# A nanobody against a Thermoflavimicrobium DUF2487 family protein

The target is a DUF2487 family protein from Thermoflavimicrobium: MGIMRLMDMNTTEWQQFAPYIDTLCIPISSFSLQEKQLNRLQAQRVEQITKRFEKKLMGRVLLLPPISYVGKDSSVFLSYLNEVMTDLSQLSFHYLILVIDGQYKYIEEVDLTHLSFMDSVVHMVPTIEAELDEAAKEEMIDQEIMKLYNKTLKIWQTNI

The starting nanobody, numbered sequentially: EVQLVESGGGLVQPGGSLRLSCAASGRTVSELQIGWFRQAPGQEREFVALIYAFSDRTDYSDSAKGRFTISRDNAKNTVYLQMNSLKPEDTGVYFCAALVVGPGFGLYWGQGTQVTVSS

Co-folded model of the target and the binder:
Amino acid sequence: MGIMRLMDMNTTEWQQFAPYIDTLCIPISSFSLQEKQLNRLQAQRVEQITKRFEKKLMGRVLLLPPISYVGKDSSVFLSYLNEVMTDLSQLSFHYLILVIDGQYKYIEEVDLTHLSFMDSVVHMVPTIEAELDEAAKEEMIDQEIMKLYNKTLKIWQTNI
Amino acid sequence: EVQLVESGGGLVQPGGSLRLSCAASGRTVSELQIGWFRQAPGQEREFVALIYAFSDRTDYSDSAKGRFTISRDNAKNTVYLQMNSLKPEDTGVYFCAALVVGPGFGLYWGQGTQVTVSS
């Protein structure tokens, strides 16, 4: 049984499942190499959340590769994202789900109403404190997955 | 774990109508994504119409738009394909296929029903 992730599907799986897939999920995350230190924890958490979310809803959601931006100019990144989402909205997909690292608060302001998607989810992932123990961190990740799952079911259940 | 039985196929003249049925068991049709596909002799199976889980959203192929309607009857646990204005090129074996989303993920096919459109 295949996984509905753009980078992992083969052509045979795509041909079989494509009619059933109407929802795109785009992870948006960042990293830092400031002072040659590997700062990627929140990106890994967004990845964990989106991969486990897709598995919970396997069959209808296509998980796209993450989009990252490490520049300082938010207007540049918003323009880039708008172009990407505009192009994707011209395809045969009904719903868009953005799963965003909370450090990108300005992306929460993105206006999706001009796109041809029937509905969308903008889900901001809060920073998980480093000093929490591993069980508490895992519980917070599980909570974010369930929030995302419930938001997605809600847009799927809404007739527009 | 999902079983599908198609019915309603037959021989019909061009311009005529047929209603296909896809009766499901094992799962409630409101929780299934059910599509109709068709296969003409010597051709690949092609998408015709789909009804999504959790709502009444539908999609159609270009050849089906405006002529075919997919619908769901939750009380009978059945999905229908109403085919109007039939053409000879609609001839083929029609299959329904249900996709279970999430837990129990899988794609389940019926055995097909023949539709023949000819004079």

All structures and binding effects here are model predictions, not experimental findings.

## The binder's CDR loops and target Tyr20

The first candidate combines F54Q, F105N and L107M, and in the model it greatly impairs binding. Binder Phe54 packs against target Leu153 and Trp156, whereas glutamine reaches only Gln157. Binder Phe105 lies across target Met1, Met4, Phe17, Met58 and Gly59, of which asparagine keeps only Met58. Methionine at 107 preserves leucine's contacts. Stripping aromatic rings from hydrophobic patches is the likely cost, though the changes are not separated.

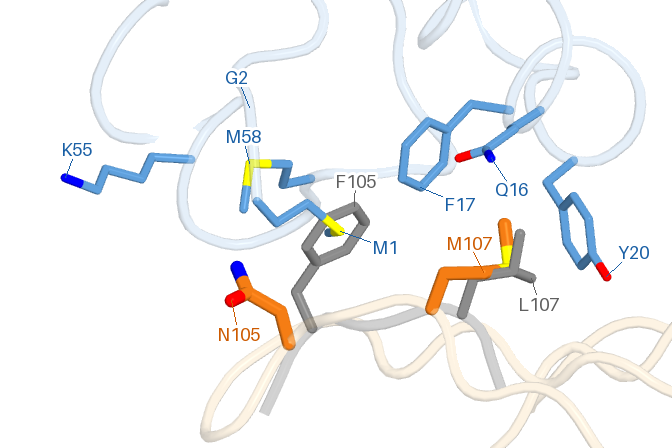
F105N and L107M near target Phe17, Tyr20 and Met58, with old side chains gray, new ones orange and target residues blue. Throughout, dashed lines are the polar contacts of just the one model drawn; some don't hold up in repeat predictions, and the text doesn't count them.

Against the target, A97L makes for a worse predicted binder. Leucine keeps the backbone hydrogen bond to target Tyr20 and adds packing there, but framework residues Phe37 and Phe47 lose target Pro19, and binder Asp59 loses its hydrogen bond to target His94. The extra bulk may nudge the partners apart.

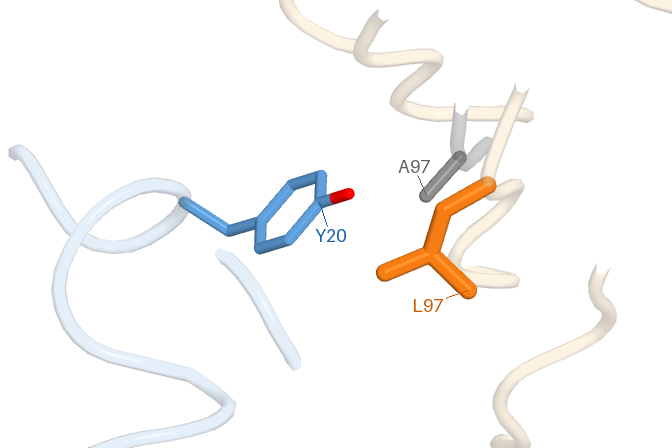
A97L beside target Tyr20.

The variant with G35Y, F54Y and R57W is predicted to bind far less strongly than the running best, still the starting design. Binder Gly35 only grazes target Tyr20, and Arg57 rests on target Met118. The model cannot place the variant reliably, so there are no new contacts to compare.

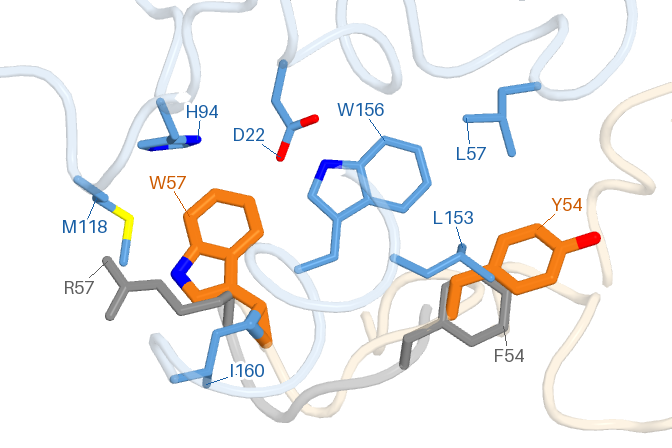
R57W and F54Y near target His94, Met118, Leu153 and Trp156.

Q33Y, G35M and G106M together sharply weaken modeled binding, again without a dependable pose. Binder Gln33 hydrogen-bonds to target Arg60 and the Tyr20 backbone, while Gly106 has no steady contact. Enlarging both 33 and 35 may crowd Tyr20.

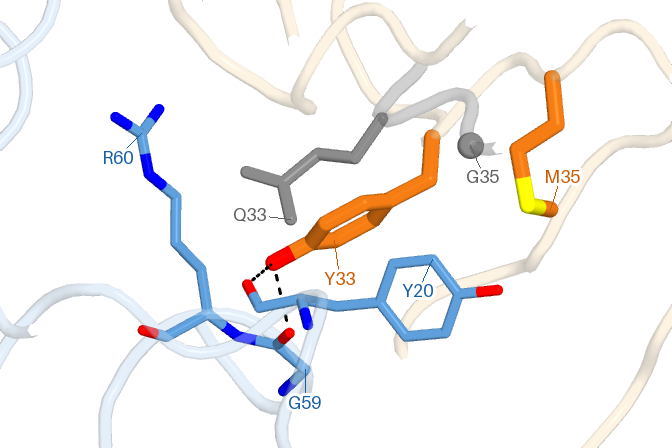
Q33Y and G35M near target Tyr20, Gly59 and Arg60.

## Around target Asp22, Arg60 and Met58

After Y52H, A53G and L107E, the predicted interface is more stable. Binder Tyr52 packs against target Asp22, Arg60 and His94, while the smaller histidine concentrates on Asp22 and hydrogen-bonds to it. Gly53 retains the backbone bond to Arg60. Glu107 trades leucine's packing on target Gln16 and Phe17 for hydrogen bonds to Gln16 and Tyr20. Better polar pairing may outweigh the loss of binder Ala97's bond to Tyr20, but no single change can take the credit. All three carry forward as the running best.

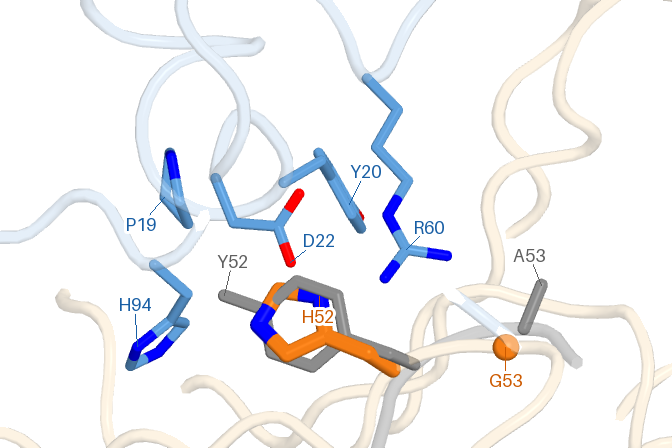
Y52H and A53G near target Tyr20, Asp22, Arg60 and His94.

Modeled next are Q33W, R57E and P103I, which appear to impair binding severely and give no reliable pose. Tryptophan cannot reproduce Gln33's amide bonding, and glutamate reverses the charge at binder 57, near target Asp22. Either could matter, while binder Pro103 only brushes target Lys56.

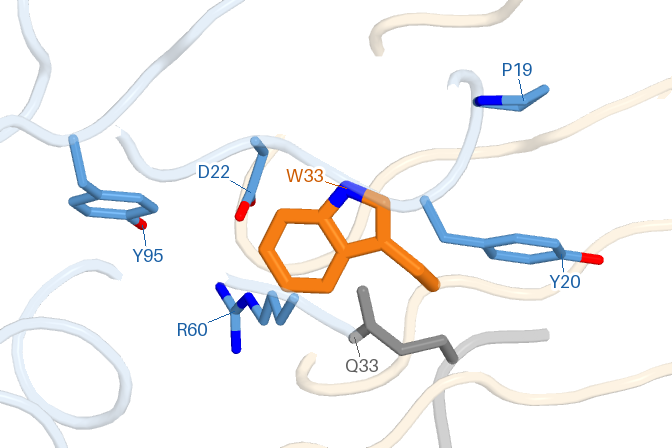
Q33W near target Pro19, Tyr20, Asp22 and Arg60.

G102I makes for an essentially unchanged binder in the prediction. Binder Gly102 forms a backbone-to-backbone hydrogen bond with target Met58. Isoleucine gives that up to pack on target Leu57 and Leu153, while binder Glu107 shifts from target Tyr20 to Phe17. Gains and losses seem to cancel, and glycine stays.

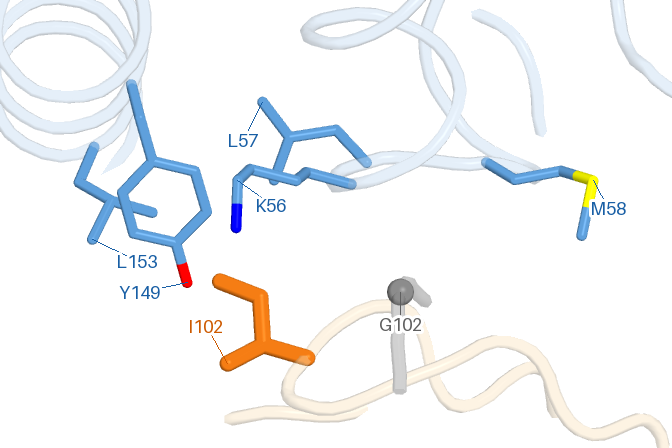
G102I near target Leu57, Met58 and Leu153.

The T58N variant is expected to bind about as strongly as the running best. Binder Thr58 scarcely reaches target His94 and asparagine makes no steady contact, so little seems at stake. Threonine stays.

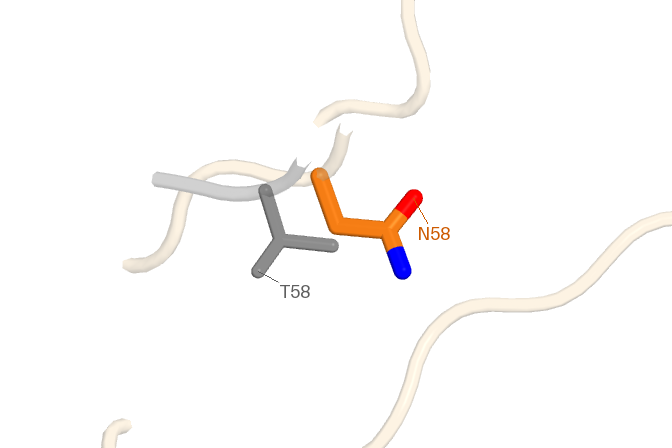
T58N, with no target residue close enough to be drawn.

## CDR3 and CDR1 along the target's Leu57 to Arg60 stretch

L99V improves predicted binding. Valine keeps leucine's packing on target Phe17 and Tyr20 but no longer touches Gly59. Binder Gln33 now hydrogen-bonds to the Gly59 backbone, Ser55 bonds to target Arg60, and His52 packs on Tyr20, although Glu107 lets go of Tyr20. The shorter side chain may let its neighbors settle closer. Val99 joins the running best.

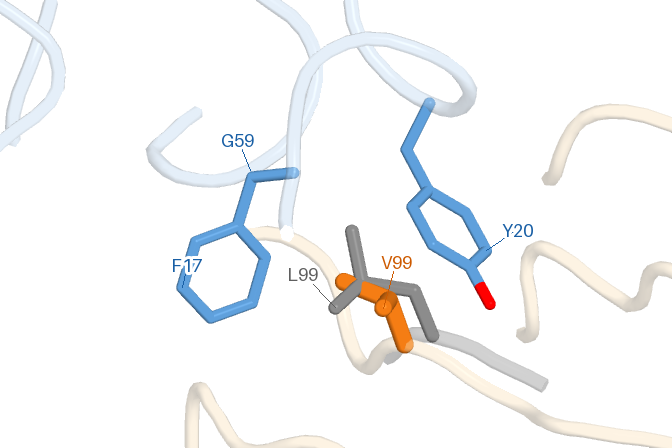
L99V near target Phe17, Tyr20 and Gly59.

With V101I, the modeled interface is more stable. Isoleucine touches the same target residues as valine, Leu57 and Arg60, perhaps filling the space more fully. The new contacts lie over in CDR2, where binder Arg57 hydrogen-bonds to target His94 and Asp59 packs against it. Ile101 is kept.

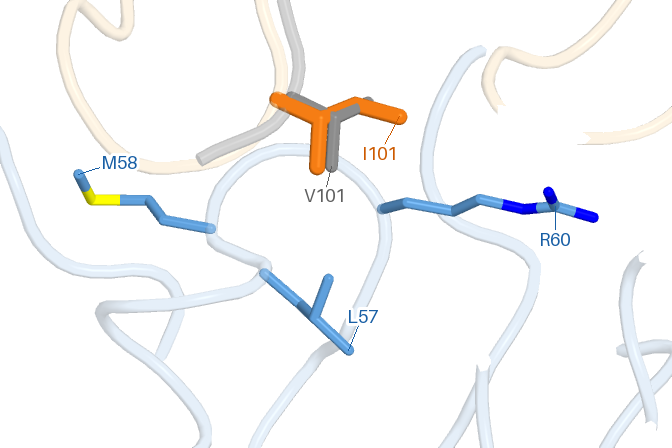
V101I near target Leu57, Met58 and Arg60.

Q33Y, G102M and E107S are modeled together and appear to damage binding badly, leaving no trustworthy pose. They alter binder residues that hydrogen-bond to the target's Tyr20 and Gly59 backbone, Met58 and Gln16, respectively. Every candidate with an aromatic ring at 33 has fared this way, though always alongside other changes.

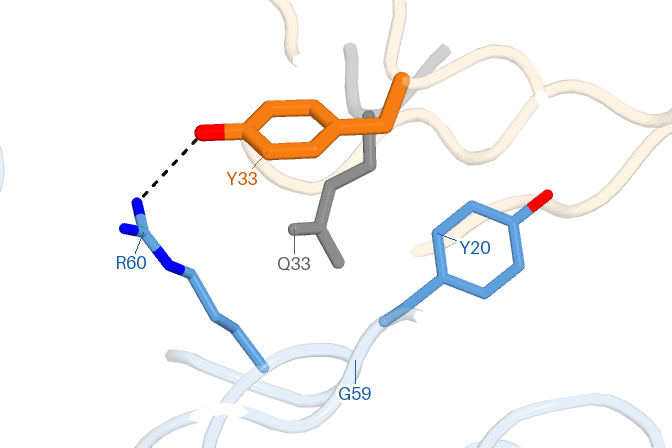
Q33Y near target Tyr20, Gly59 and Arg60.

## CDR2 around target Tyr20 and His94

G53V leaves predicted binding about the same. The hydrogen bond to target Arg60 comes from the backbone, so valine makes it too, as alanine and glycine do. Binder Ile101 moves from Arg60 to target Gly59, and Phe37 regains target Pro19. Glycine stays.

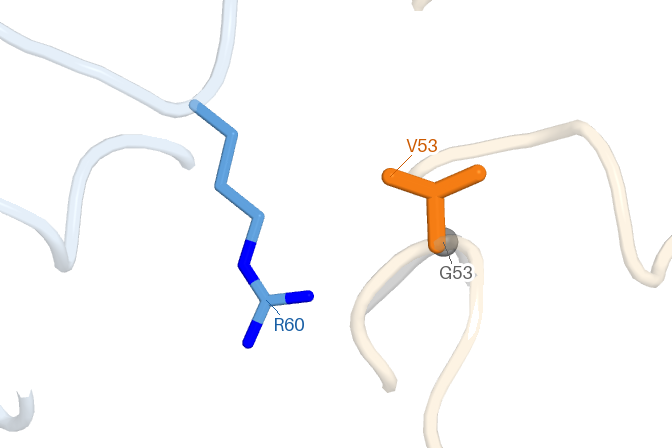
G53V beside target Arg60.

The R57Y variant is predicted to bind far less strongly than the running best, and the model finds no convincing pose. Binder Arg57 hydrogen-bonds to target His94 and packs on both His94 and Met118. This lone change suggests that the site favors a long, flexible, positive side chain, consistent with the poor candidates containing tryptophan or glutamate here.

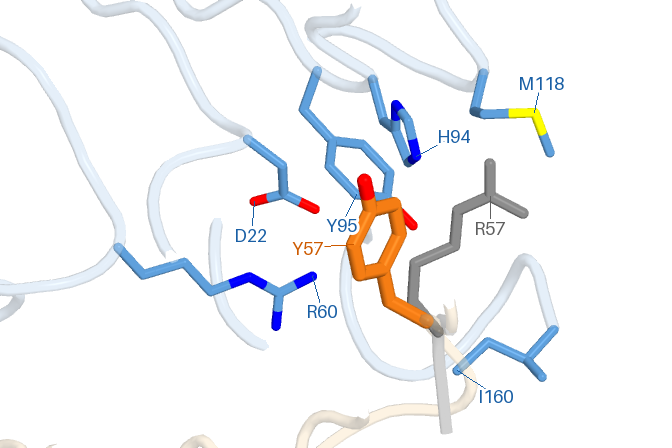
R57Y overlaid on the earlier pose, near target Asp22, His94 and Met118.

R57Y combined with V99S and I101P also cuts modeled binding steeply, with no reliable placement. Serine would weaken the hydrophobic packing on target Phe17 and Tyr20, and proline would constrain the loop over target Leu57. Since R57Y alone does comparable harm, their share is unknown.

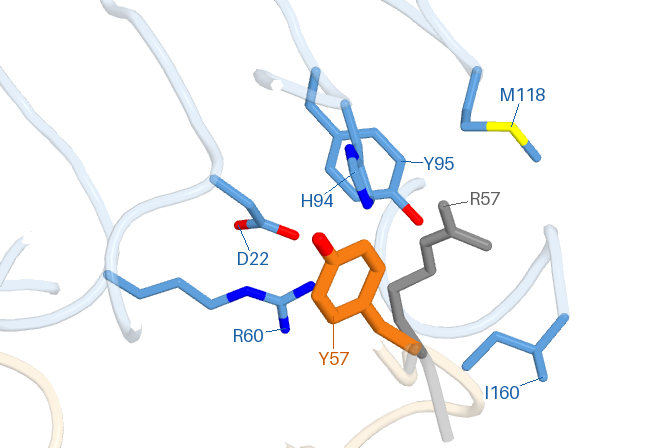
R57Y from this combination, overlaid on the earlier pose near target His94 and Met118.

After L50G, the predicted interface is far less stable, and its geometry is uncertain. Binder Leu50 packs against target Tyr20. Glycine probably leaves a cavity beside that ring and may also loosen the start of CDR2.

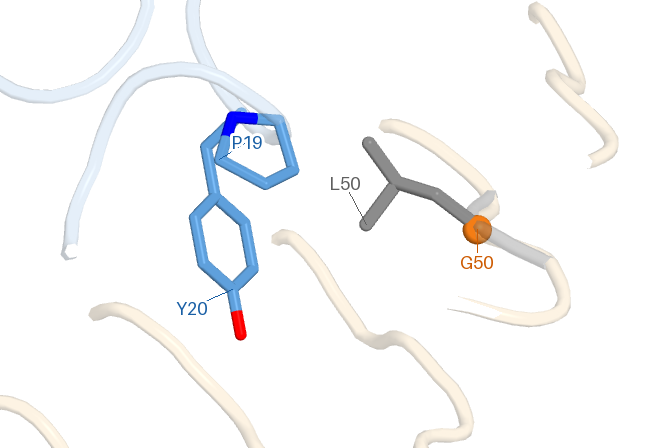
L50G overlaid on the earlier pose, near target Pro19 and Tyr20.

H52R appears to impair binding in the model. Binder His52 packs on target Tyr20, Asp22 and Arg60. Arginine adds a salt bridge to Asp22 and hydrogen bonds to the Pro19 and Tyr20 backbone, but brings its positive charge close to Arg60, and binder Asp59 stops packing on target His94. Repulsion may outweigh the new bonds, a problem that tyrosine and neutral histidine avoid.

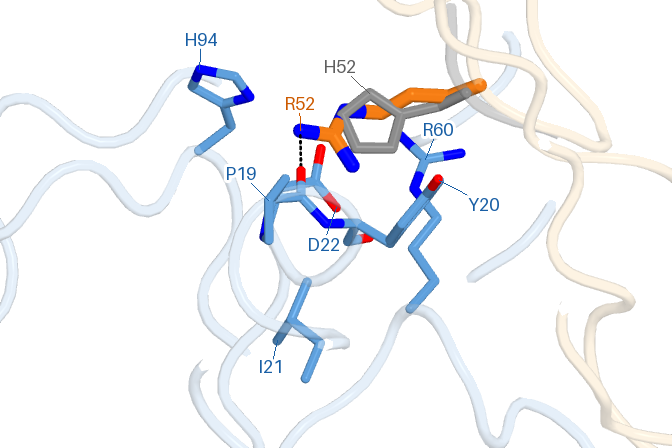
H52R near target Pro19, Tyr20, Asp22 and Arg60.

## CDR1 and CDR3 around target Phe17 and Tyr20

Q33N, I101P and E107D make for a much worse predicted binder. Asparagine still packs on target Tyr20 but seems too short for glutamine's bonds to the backbone. Proline abandons target Leu57 and Arg60, only skimming Lys56 and Met58, while aspartate keeps the bond to Gln16. Binder Arg57 gains a salt bridge to target Asp22, but Asp59 loses target His94. The losses at 33 and 101 are the likelier causes.

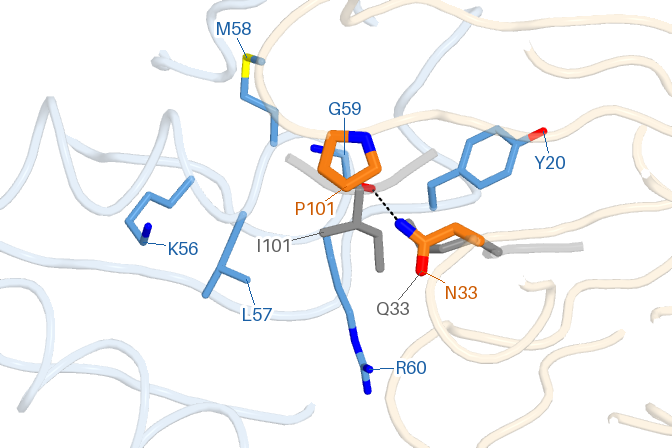
Q33N and I101P near target Tyr20, Leu57, Gly59 and Arg60.

The variant with V99D, I101L and F105I is expected to bind far less strongly than the running best, and it yields no dependable pose. Aspartate puts a charge where valine meets target Phe17 and Tyr20, leucine reshapes the contact with target Leu57 and Arg60, and isoleucine removes the ring spanning target Met4, Phe17, Met58 and Gly59. Their effects cannot be separated.

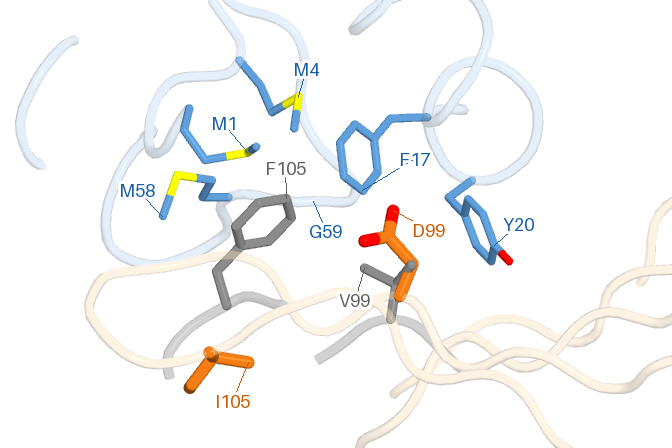
F105I and V99D overlaid on the earlier pose, near target Met4, Phe17, Tyr20 and Met58.

## The complete interface

The best design overall carries Y52H, A53G, L99V, V101I and L107E. It is predicted to bind far better than the start, with a confidently modeled interface.

Its sequence: EVQLVESGGGLVQPGGSLRLSCAASGRTVSELQIGWFRQAPGQEREFVALIHGFSDRTDYSDSAKGRFTISRDNAKNTVYLQMNSLKPEDTGVYFCAAVVIGPGFGEYWGQGTQVTVSS

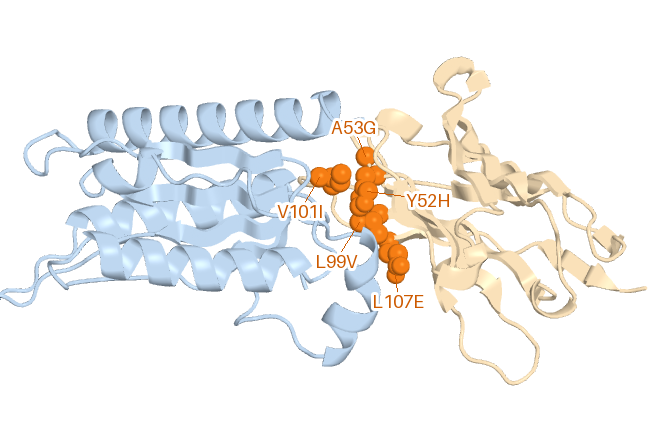
The final complex, with the target pale blue, the binder pale orange and side chains that differ from the start as orange spheres.

The predictions favor a close fit around target Tyr20, supplied by binder Leu50, a compact hydrophobic Val99, a small Ala97 and Gln33, whose amide reaches the target backbone. Beside it, they favor isoleucine at binder 101 against target Leu57 and Arg60, and arginine at binder 57 against target His94 and Met118, with Asp59 also bonding to His94.

With evidence only from combined changes, they also favor His52 near target Asp22, Glu107 at target Gln16, Phe54 on target Leu153 and Trp156, and Phe105 over target Met4, Phe17 and Met58. Binder positions 53, 58 and 102 tolerate the single changes tried.

The predictions argue against added bulk at binder 97, removing the side chain at 50, tyrosine at 57 and a positive charge at 52 beside target Arg60. Less certainly, they disfavor aromatic or shorter residues at 33, bulk at 35, polar residues at 99 and proline at 101.